# A nanobody against an XRE family transcriptional regulator

The target, an XRE family transcriptional regulator from Eubacteriales: MKAKYIGERITELRLKMEVSEYQMSYDLGHNKNYIRAITSGRSLPSVTGLFDIIDYFGLTPSEFFDTDYWNDMSEDL

The starting nanobody: QVQLVESGGGLVQAGGSLRLSCAASGFTFSRGWMHWYRQAPGKEREWVAAINPDGKYSHYADSVKGRFTISRDNAKNTVYLQMNSLKPEDTAVYYCNVVLYIPGGGLKSYWGQGTQVTVSS

Folding the sequences together gives this model.
């Protein structure tokens, strides 16, 4: 389920920023289906690809992952 | 506190041009996704344009593509909307918007007061 987070977080951010999956794929220099494949759960970005996506949104890596999904995990026990 | 103040609106003849400015304060401007929206009388507010934090990527609604250009100057904490080839249907109040990260994973939108643009035939 950790991999599903990547796609869901991208979708949340993308919708707030008013950018389509197609446009985001193009902006990042990939084929038109790149973001859709990630958000649908069919693929994962490379580590470098993930950092490019995070930079695209203007976040730090810690901010991309700073959500209840991770913050509620094992560290509270 | 986040503040967005639009300026540059006014009355212009069809085919003319205007440049809107949005002065921003109260947040790290270089981290904000900036947008322009507009609302005509009796209509729902509609999205017009977006620009990402470092200004490398911009996107437009189909109705304004090729006529409007969004830009930003991160040194001046200002976002712009250059509006060319204006039409009467572009008449609206134009709003500046920023989307910011909130600790804990949330995203929040902040809005300016708006500036009136009126395009006469």
């Amino acid at each position: 389920m950790k991999a599903k987070y990547i796609g869901e977080r991208i979708t949340e951010l993308r919708l707030k920023m008013e950018v389509s999956e197609y446009q985001m794929s193009y902006d990042l220099g990939h084929n038109k289906n790149y973001i859709r494949a990630i958000t649908s759960g069919r693929s994962l970005p490379s580590v470098t690809g993930l950092f490019d996506i995070i930079d695209y949104f203007g976040l730090t890596p810690s901010e991309f992952f700073d959500t209840d999904y991770w913050n509620d995990m094992s560290e509270d026990l | 506190q986040v503040q967005l103040v639009e300026s540059g609106g006014g009355l212009v003849q069809a085919g003319g041009s205007l440049r809107l400015s949005c002065a921003a304060s109260g947040f790290t401007f270089s981290r904000g996704w900036m947008h322009w929206y507009r609302q005509a009388p009796g209509k729902e507010r509609e999205w017009v344009a977006a620009i990402n934090p470092d200004g490398k990527y911009s996107h437009y609604a189909d109705s304004v593509k090729g006529r409007f250009t969004i830009s930003r100057d991160n040194a001046k904490n200002t976002v712009y909307l250059q509006m060319n080839s204006l039409k009467p249907e572009d008449t609206a109040v134009y709003y500046c918007n920023v989307v910011l990260y909130i600790p804990g994973g949330g995203l929040k939108s902040y809005w300016g007061q708006g500036t009136q643009v009126t395009v006469s035939s």

The site combines helical target residues, including R9, L13, K16, M17, D27, Y56 and E63, with loop residues such as E18, V19 and D66. At the outset, the nanobody's W33 lies against target M17, Y56 and F57, while its H35, Y37 and W47 meet target E18. CDR2 reaches target D27, and CDR3 runs from target K16 to D66. Both chains are numbered sequentially, without an antibody numbering scheme.

All structures and binding outcomes described here are computed, not measured. Each variant is made from, and compared with, the working design, meaning the best one so far.

## The CDR3 and CDR2 loops

With Y101F and G104F, the nanobody is predicted to bind about as tightly as before, and the starting sequence remains the working design. F101 rests on target L59, E63 and D66 as the tyrosine did, but loses the hydrogen bond to D66. Position 104 keeps its backbone bond to that aspartate. The tyrosine hydroxyl appears dispensable here, unless F104 compensates for it.

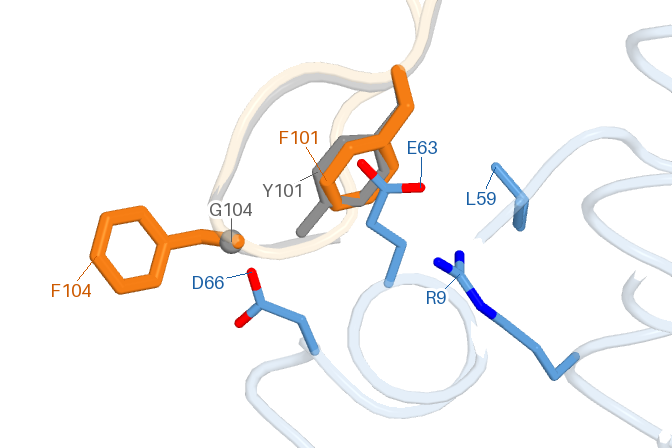
Y101F and G104F near target R9, L59, E63 and D66, with old side chains in gray, new ones in orange and target residues in blue. Here and below, any dashes link polar atoms that lie close in one sampled model; the text follows the consensus of the predictions, so the two can differ.

The combination of A50Y, V99F and G105F is predicted to bind more weakly. Where alanine only grazed target M17, Y50 contacts target V19 and hydrogen-bonds to D27 and Y56, while F99 keeps the valine's contacts with target K16 and M17. However, position 105 loses its backbone bonds to target R9 and D66, and the nanobody's W33 loses its bond to the backbone of target F57. These losses may outweigh the gains.

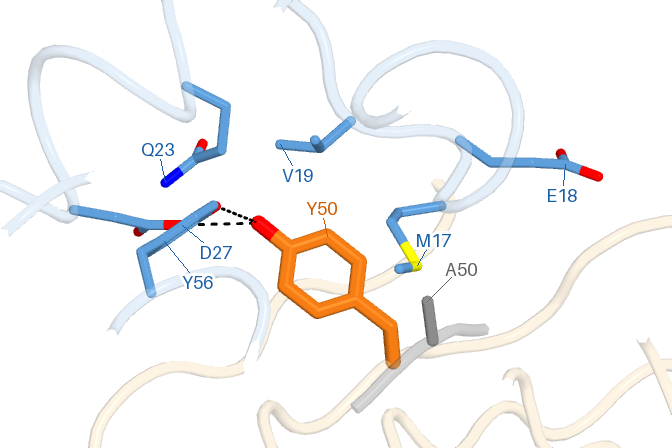
A50Y among target M17, V19, D27 and Y56.

P53Q with V99K is predicted to bind more tightly and becomes the working design. The proline only brushed the target, whereas Q53 lies against target G58 and hydrogen-bonds to the backbone of D55. K99 stays against target K16 but leaves M17. Nearby, the nanobody's W33 shifts its hydrogen bond from the backbone of target F57 to that of Y56, and its H35 loses a bond to the backbone of target M17. The glutamine's new bond is a plausible source of the gain, although neither substitution is tested alone.

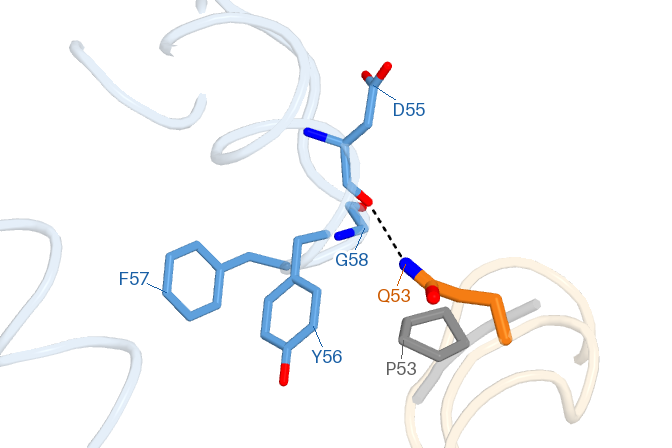
P53Q beside target D55, Y56, F57 and G58.

## The central tryptophan and the flanks of CDR3

A variant carrying W33V and Y101K is far less likely to bind, by the model. It cannot be placed reliably on the target, so any explanation rests on the contacts of the working design. There, W33 covers target M17 and Y56, and Y101 lies along target E63 and D66. Valine offers neither the indole's broad face nor its hydrogen-bond donor, and lysine, though opposite in charge to the acidic pair, has no ring.

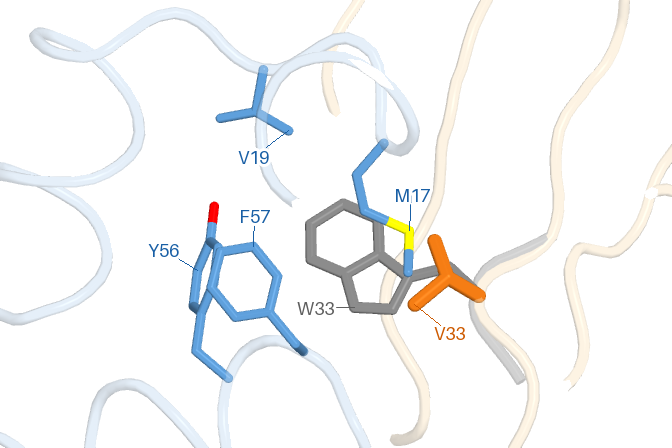
W33V laid onto the working design's pose, near target M17, V19, Y56 and F57.

Predicted binding is also much weaker for Y101G with L107N, which yields no dependable complex. Glycine removes the side chain that met target E63 and D66, and asparagine puts a short polar group where leucine lay on target L13 and K16. Both flanks of CDR3 probably lose support.

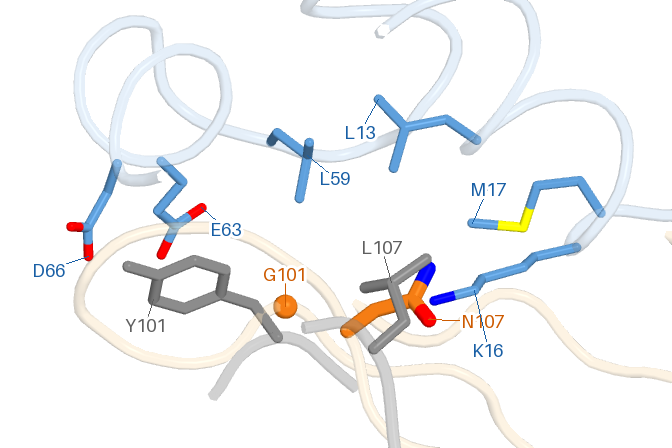
Y101G and L107N laid onto the working design's pose, near target L13, K16, E63 and D66.

Pairing Y101F with L107R makes binding far less likely, by the model, and leaves the orientation uncertain. Since phenylalanine at 101 was tolerated earlier, albeit in another background, suspicion falls on the arginine. It would bring a positive charge to the leucine's place beside target L13 and the positively charged K16.

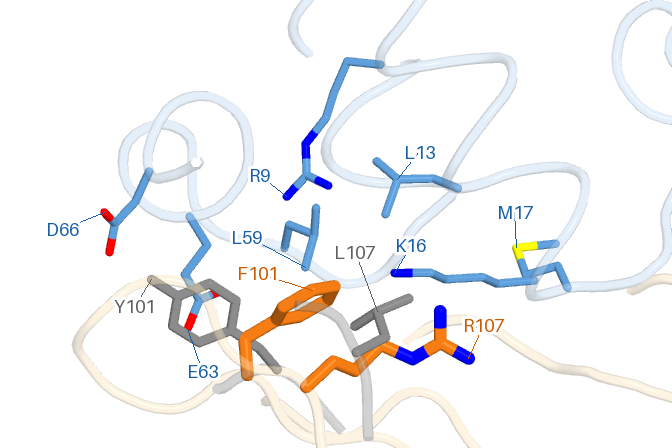
Y101F and L107R with target R9, L13, K16, E63 and D66.

R31P, K99R and Y101F together are predicted to bind much more weakly, with no well-defined complex. Proline cannot reproduce the salt bridge from R31 to target E63, and may distort CDR1 where it bonds to the backbone of target G58. R99 puts a bulkier charged group by target K16, and F101 lacks the hydroxyl that reached target D66. Their separate effects cannot be distinguished.

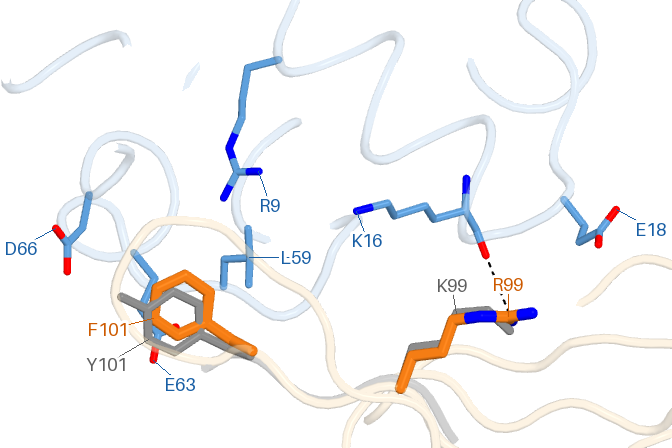
K99R and Y101F near target K16, E18, E63 and D66.

For W33I with Q53R, the model finds binding far less likely and settles on no reliable arrangement. Isoleucine is hydrophobic, but cannot match the tryptophan's spread over target M17 and Y56 or its bond to the Y56 backbone. Arginine may be too long to repeat the glutamine's bond to the backbone of target D55.

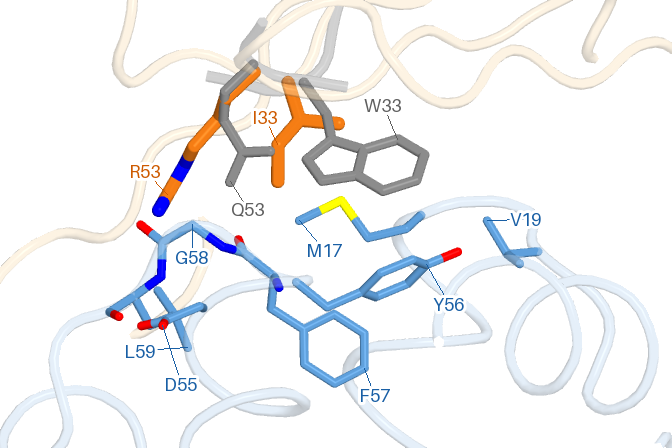
W33I and Q53R laid onto the working design's pose, near target M17, D55, Y56 and G58.

Y101W combined with G104P is predicted to bind more weakly. The larger ring adds contact with target R9 and L59 and still touches E63 and D66, but no longer hydrogen-bonds to D66. P104 loses the glycine's backbone bond to target D66, and the neighbouring G105 loses its bond to target R9. Proline has no amide hydrogen and restricts the backbone, so it probably disturbs the tip of the loop.

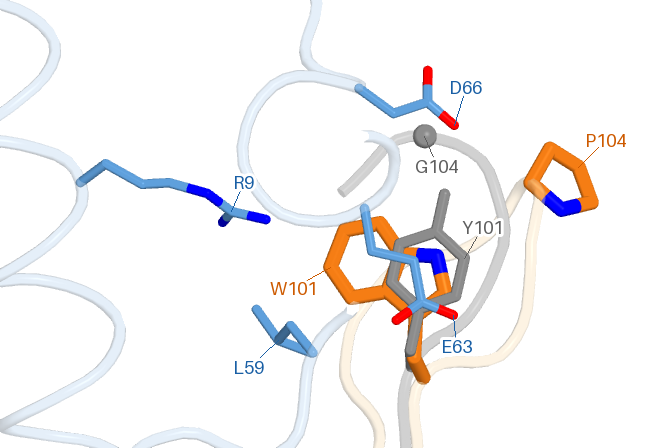
Y101W and G104P beside target R9, L59, E63 and D66.

Much weaker binding is predicted for Y101K with L107M, and the model cannot position this variant with confidence. Methionine preserves the hydrophobic character of the leucine that met target L13 and K16, though not its branched shape. The more drastic change, and the likelier cause, is the exchange of a ring for a flexible lysine at target E63 and D66.

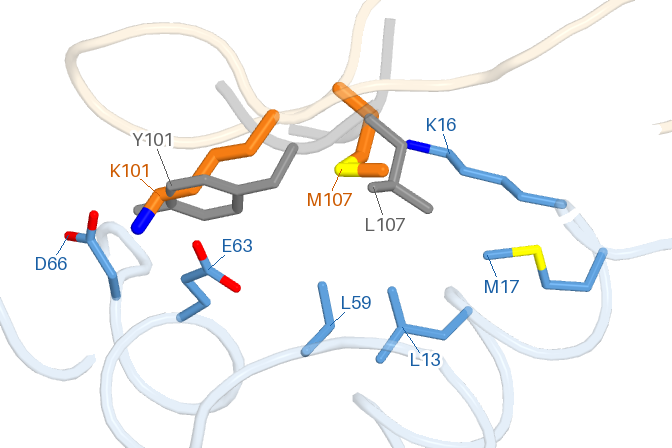
Y101K and L107M laid onto the working design's pose, near target L13, K16, E63 and D66.

Q53P with Y101V is far less likely to bind, by the model, and has no trustworthy structure. Restoring proline forfeits the bond to the backbone of target D55, but the starting design formed a complex without it. This points toward valine, which is probably too short to cover target E63 and D66 as tyrosine does.

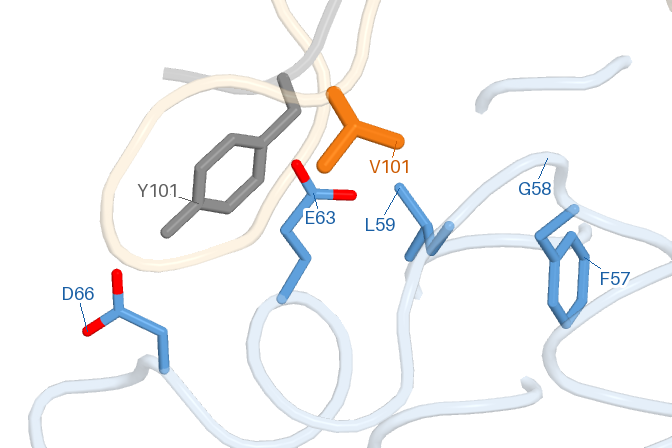
Y101V laid onto the working design's pose, near target L59, E63 and D66.

## CDR2 at target D27

When Y57L and H59I are introduced, predicted binding becomes much weaker and the placement unreliable. In the working design, Y57 lies on target D27 and Y56 and bonds to the D27 backbone, while H59 touches target V19 and Q23 and also bonds to D27. Two aliphatic side chains can supply neither hydrogen bond, and may leave the aspartate covered without a polar partner.

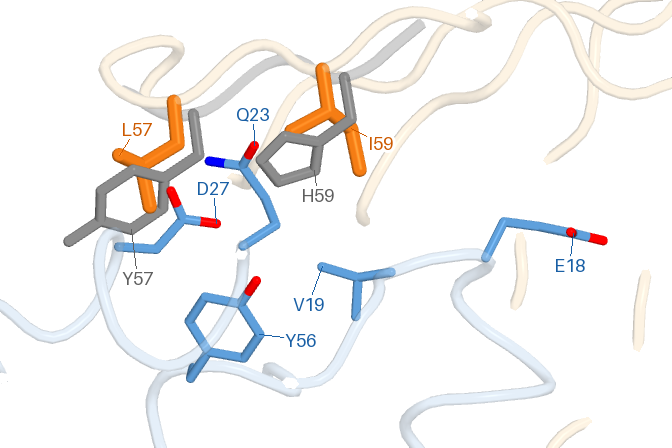
Y57L and H59I around target V19, Q23, D27 and Y56.

The model rates Y57I with G105R as far less likely to bind, and gives it no stable placement. Isoleucine removes the flat ring from target D27 and Y56. Arginine replaces a glycine whose backbone bonds to target R9 and D66, and may both crowd the loop and repel R9.

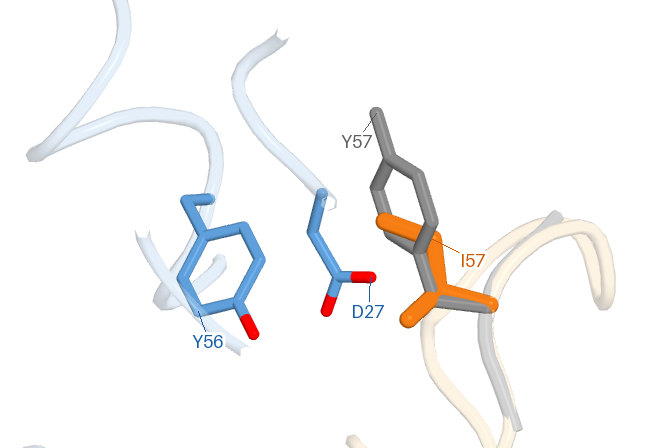
Y57I laid onto the working design's pose, beside target D27 and Y56.

Y57G with G105S is likewise predicted to bind much more weakly, without a credible complex. Glycine at 57 leaves nothing to cover target D27 and Y56. Serine is a small addition at 105, but that position may need a backbone geometry that favors glycine, which would also fit the bonds lost with phenylalanine. Either substitution could be responsible.

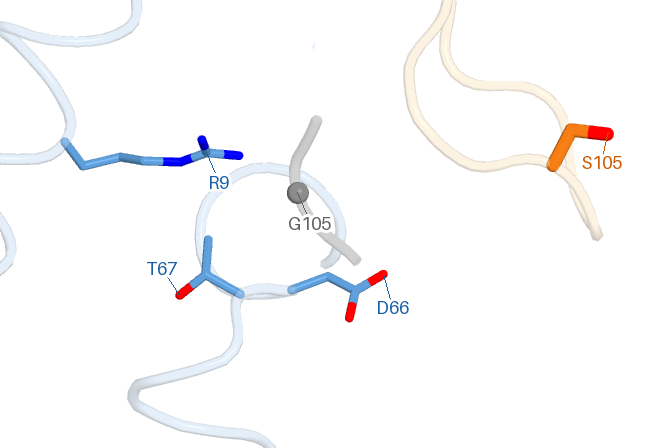
G105S laid onto the working design's pose, near target R9, D66 and T67.

## CDR1, CDR2 and the tip of CDR3

With W33L and Y101H, binding is far less likely, by the model, and no convincing orientation emerges. Leucine, like valine and isoleucine, lacks the indole that covers target M17 and bonds to the backbone of Y56. Histidine retains a ring for target E63 and D66, but a shorter and more polar one. The pattern at 33 suggests that hydrophobicity alone is insufficient, though each replacement comes with another substitution.

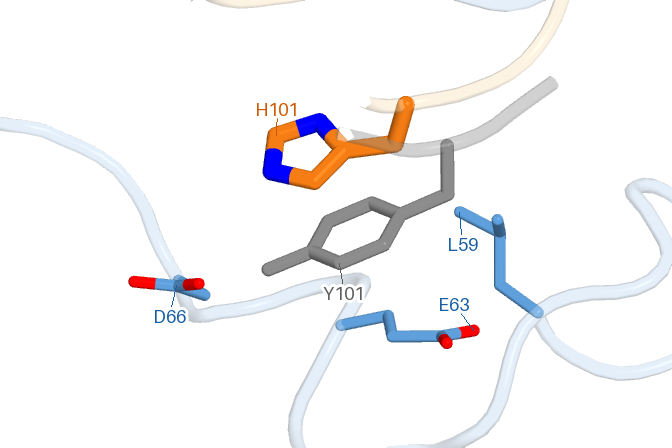
Y101H laid onto the working design's pose, near target L59, E63 and D66.

G32S and P103R give a nanobody that is predicted to bind more tightly, and both are carried forward. Position 32 has no persistent target contact before or after, and R103, like the proline, only skims target D66. The nanobody's R31 even loses its salt bridge to target E63, and its Q53 no longer rests on target G58. The contacts do not explain the gain, which might reflect loop conformation or added positive charge near an acidic surface.

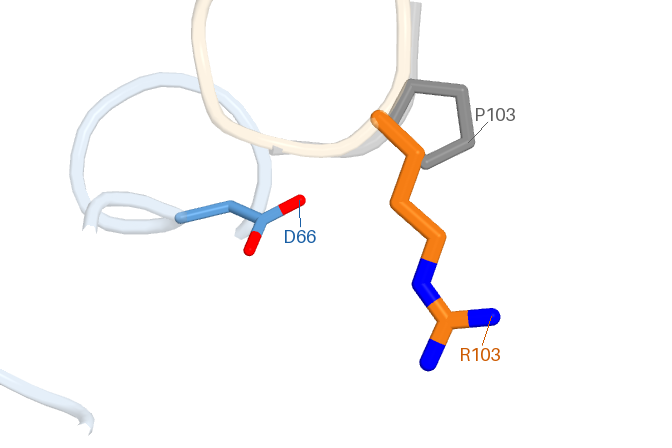
P103R beside target D66.

Tighter binding is predicted for N52T, Y57F and G104S together, and this variant becomes the working design. T52 lightly touches target Y56, where asparagine made no lasting contact. F57 of the nanobody remains on target D27, but gives up the tyrosine's hydrogen bond and its contact with target Y56. S104 preserves the backbone bond to target D66. The source of the gain is unclear, but the result suggests that the ring at 57 matters more than its hydroxyl.

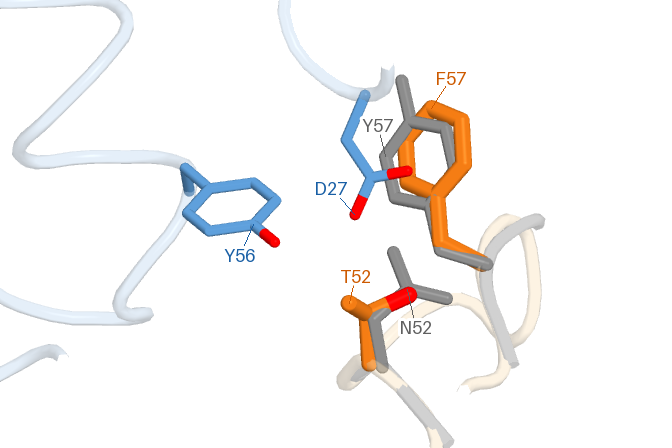
N52T and Y57F near target D27 and Y56.

Y101R with L107D is predicted to bind more weakly. D107 forms a salt bridge with target K16 but loses the leucine's contact with L13. R101 still touches target E63 but leaves D66, and the backbone bonds from S104 to target D66 and from G105 to target R9 disappear. Matching the target's charges apparently does not make up for the lost packing and the loosened loop.

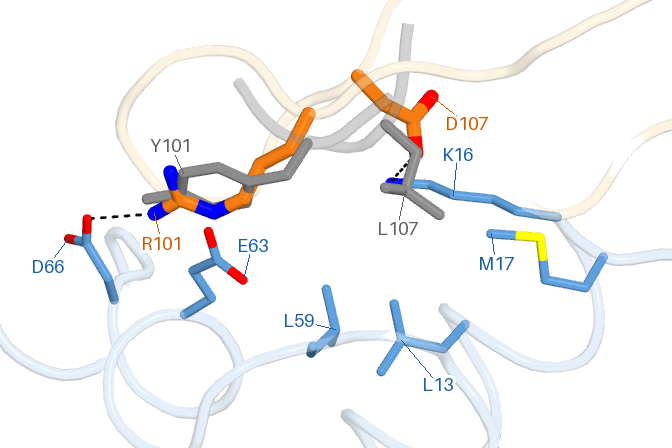
Y101R and L107D near target L13, K16, E63 and D66.

By the model, the combination of K99L, Y101T and R103N is far less likely to bind, and its position on the target is unresolved. Leucine replaces the lysine lying against target K16, and asparagine removes a positive charge near target D66. Threonine is probably too short to replace the tyrosine on target E63 and D66, although it is not tested alone.

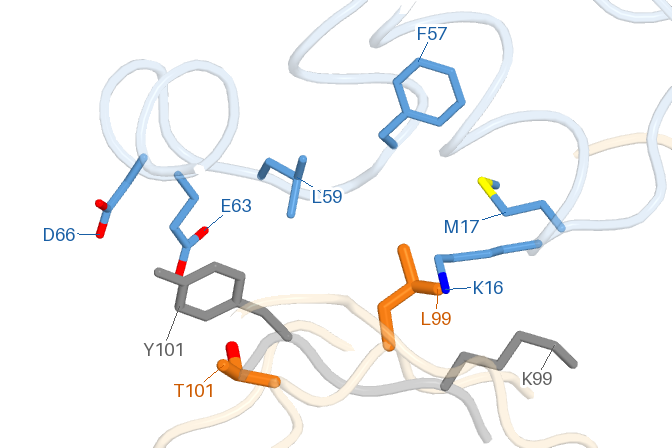
K99L and Y101T laid onto the working design's pose, near target K16, M17, E63 and D66.

## The resulting interface

The best design overall carries G32S, N52T, P53Q, Y57F, V99K, P103R and G104S. It is predicted to bind much more tightly than the starting nanobody, and its interface is modelled with confidence.

Its sequence: QVQLVESGGGLVQAGGSLRLSCAASGFTFSRSWMHWYRQAPGKEREWVAAITQDGKFSHYADSVKGRFTISRDNAKNTVYLQMNSLKPEDTAVYYCNVKLYIRSGGLKSYWGQGTQVTVSS

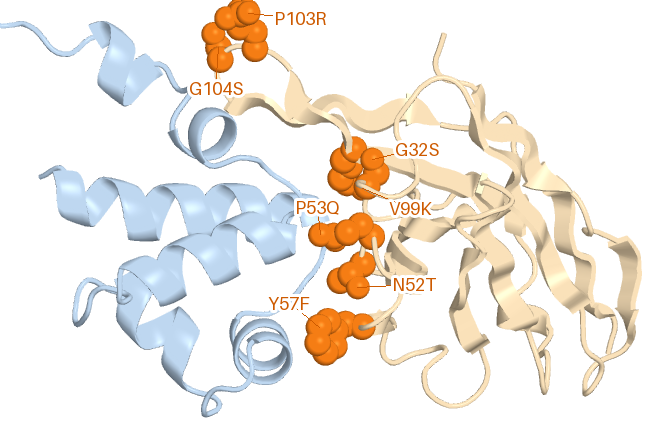
The final complex, with the target in pale blue, the nanobody in pale orange and side chains that differ from the start as orange spheres.

Because substitutions were made in groups, the preferences at individual positions remain inferences. At the centre, the predictions favor tryptophan at nanobody position 33, covering target M17, V19 and Y56 and bonding to the Y56 backbone. The nanobody's H35, Y37 and W47 surround target E18, but were never varied. In CDR2, the favored arrangement has glutamine at 53 reaching the backbone of target D55, an aromatic ring at 57 on target D27, and histidine at 59 as a polar partner for that aspartate.

In CDR3, the predictions favor a tyrosine-like ring at 101 along target E63 and D66, and leucine at 107 on target L13 and K16, with lysine accommodated at 99. Between the ring and the leucine, the backbone holds target R9 and D66, an arrangement that suits glycine at 105 and tolerates serine at 104. They argue against aliphatic replacements at 33 or 57, small or charged residues at 101, polar or charged residues at 107, proline at 104, and any side chain at 105 that displaces the loop from the target.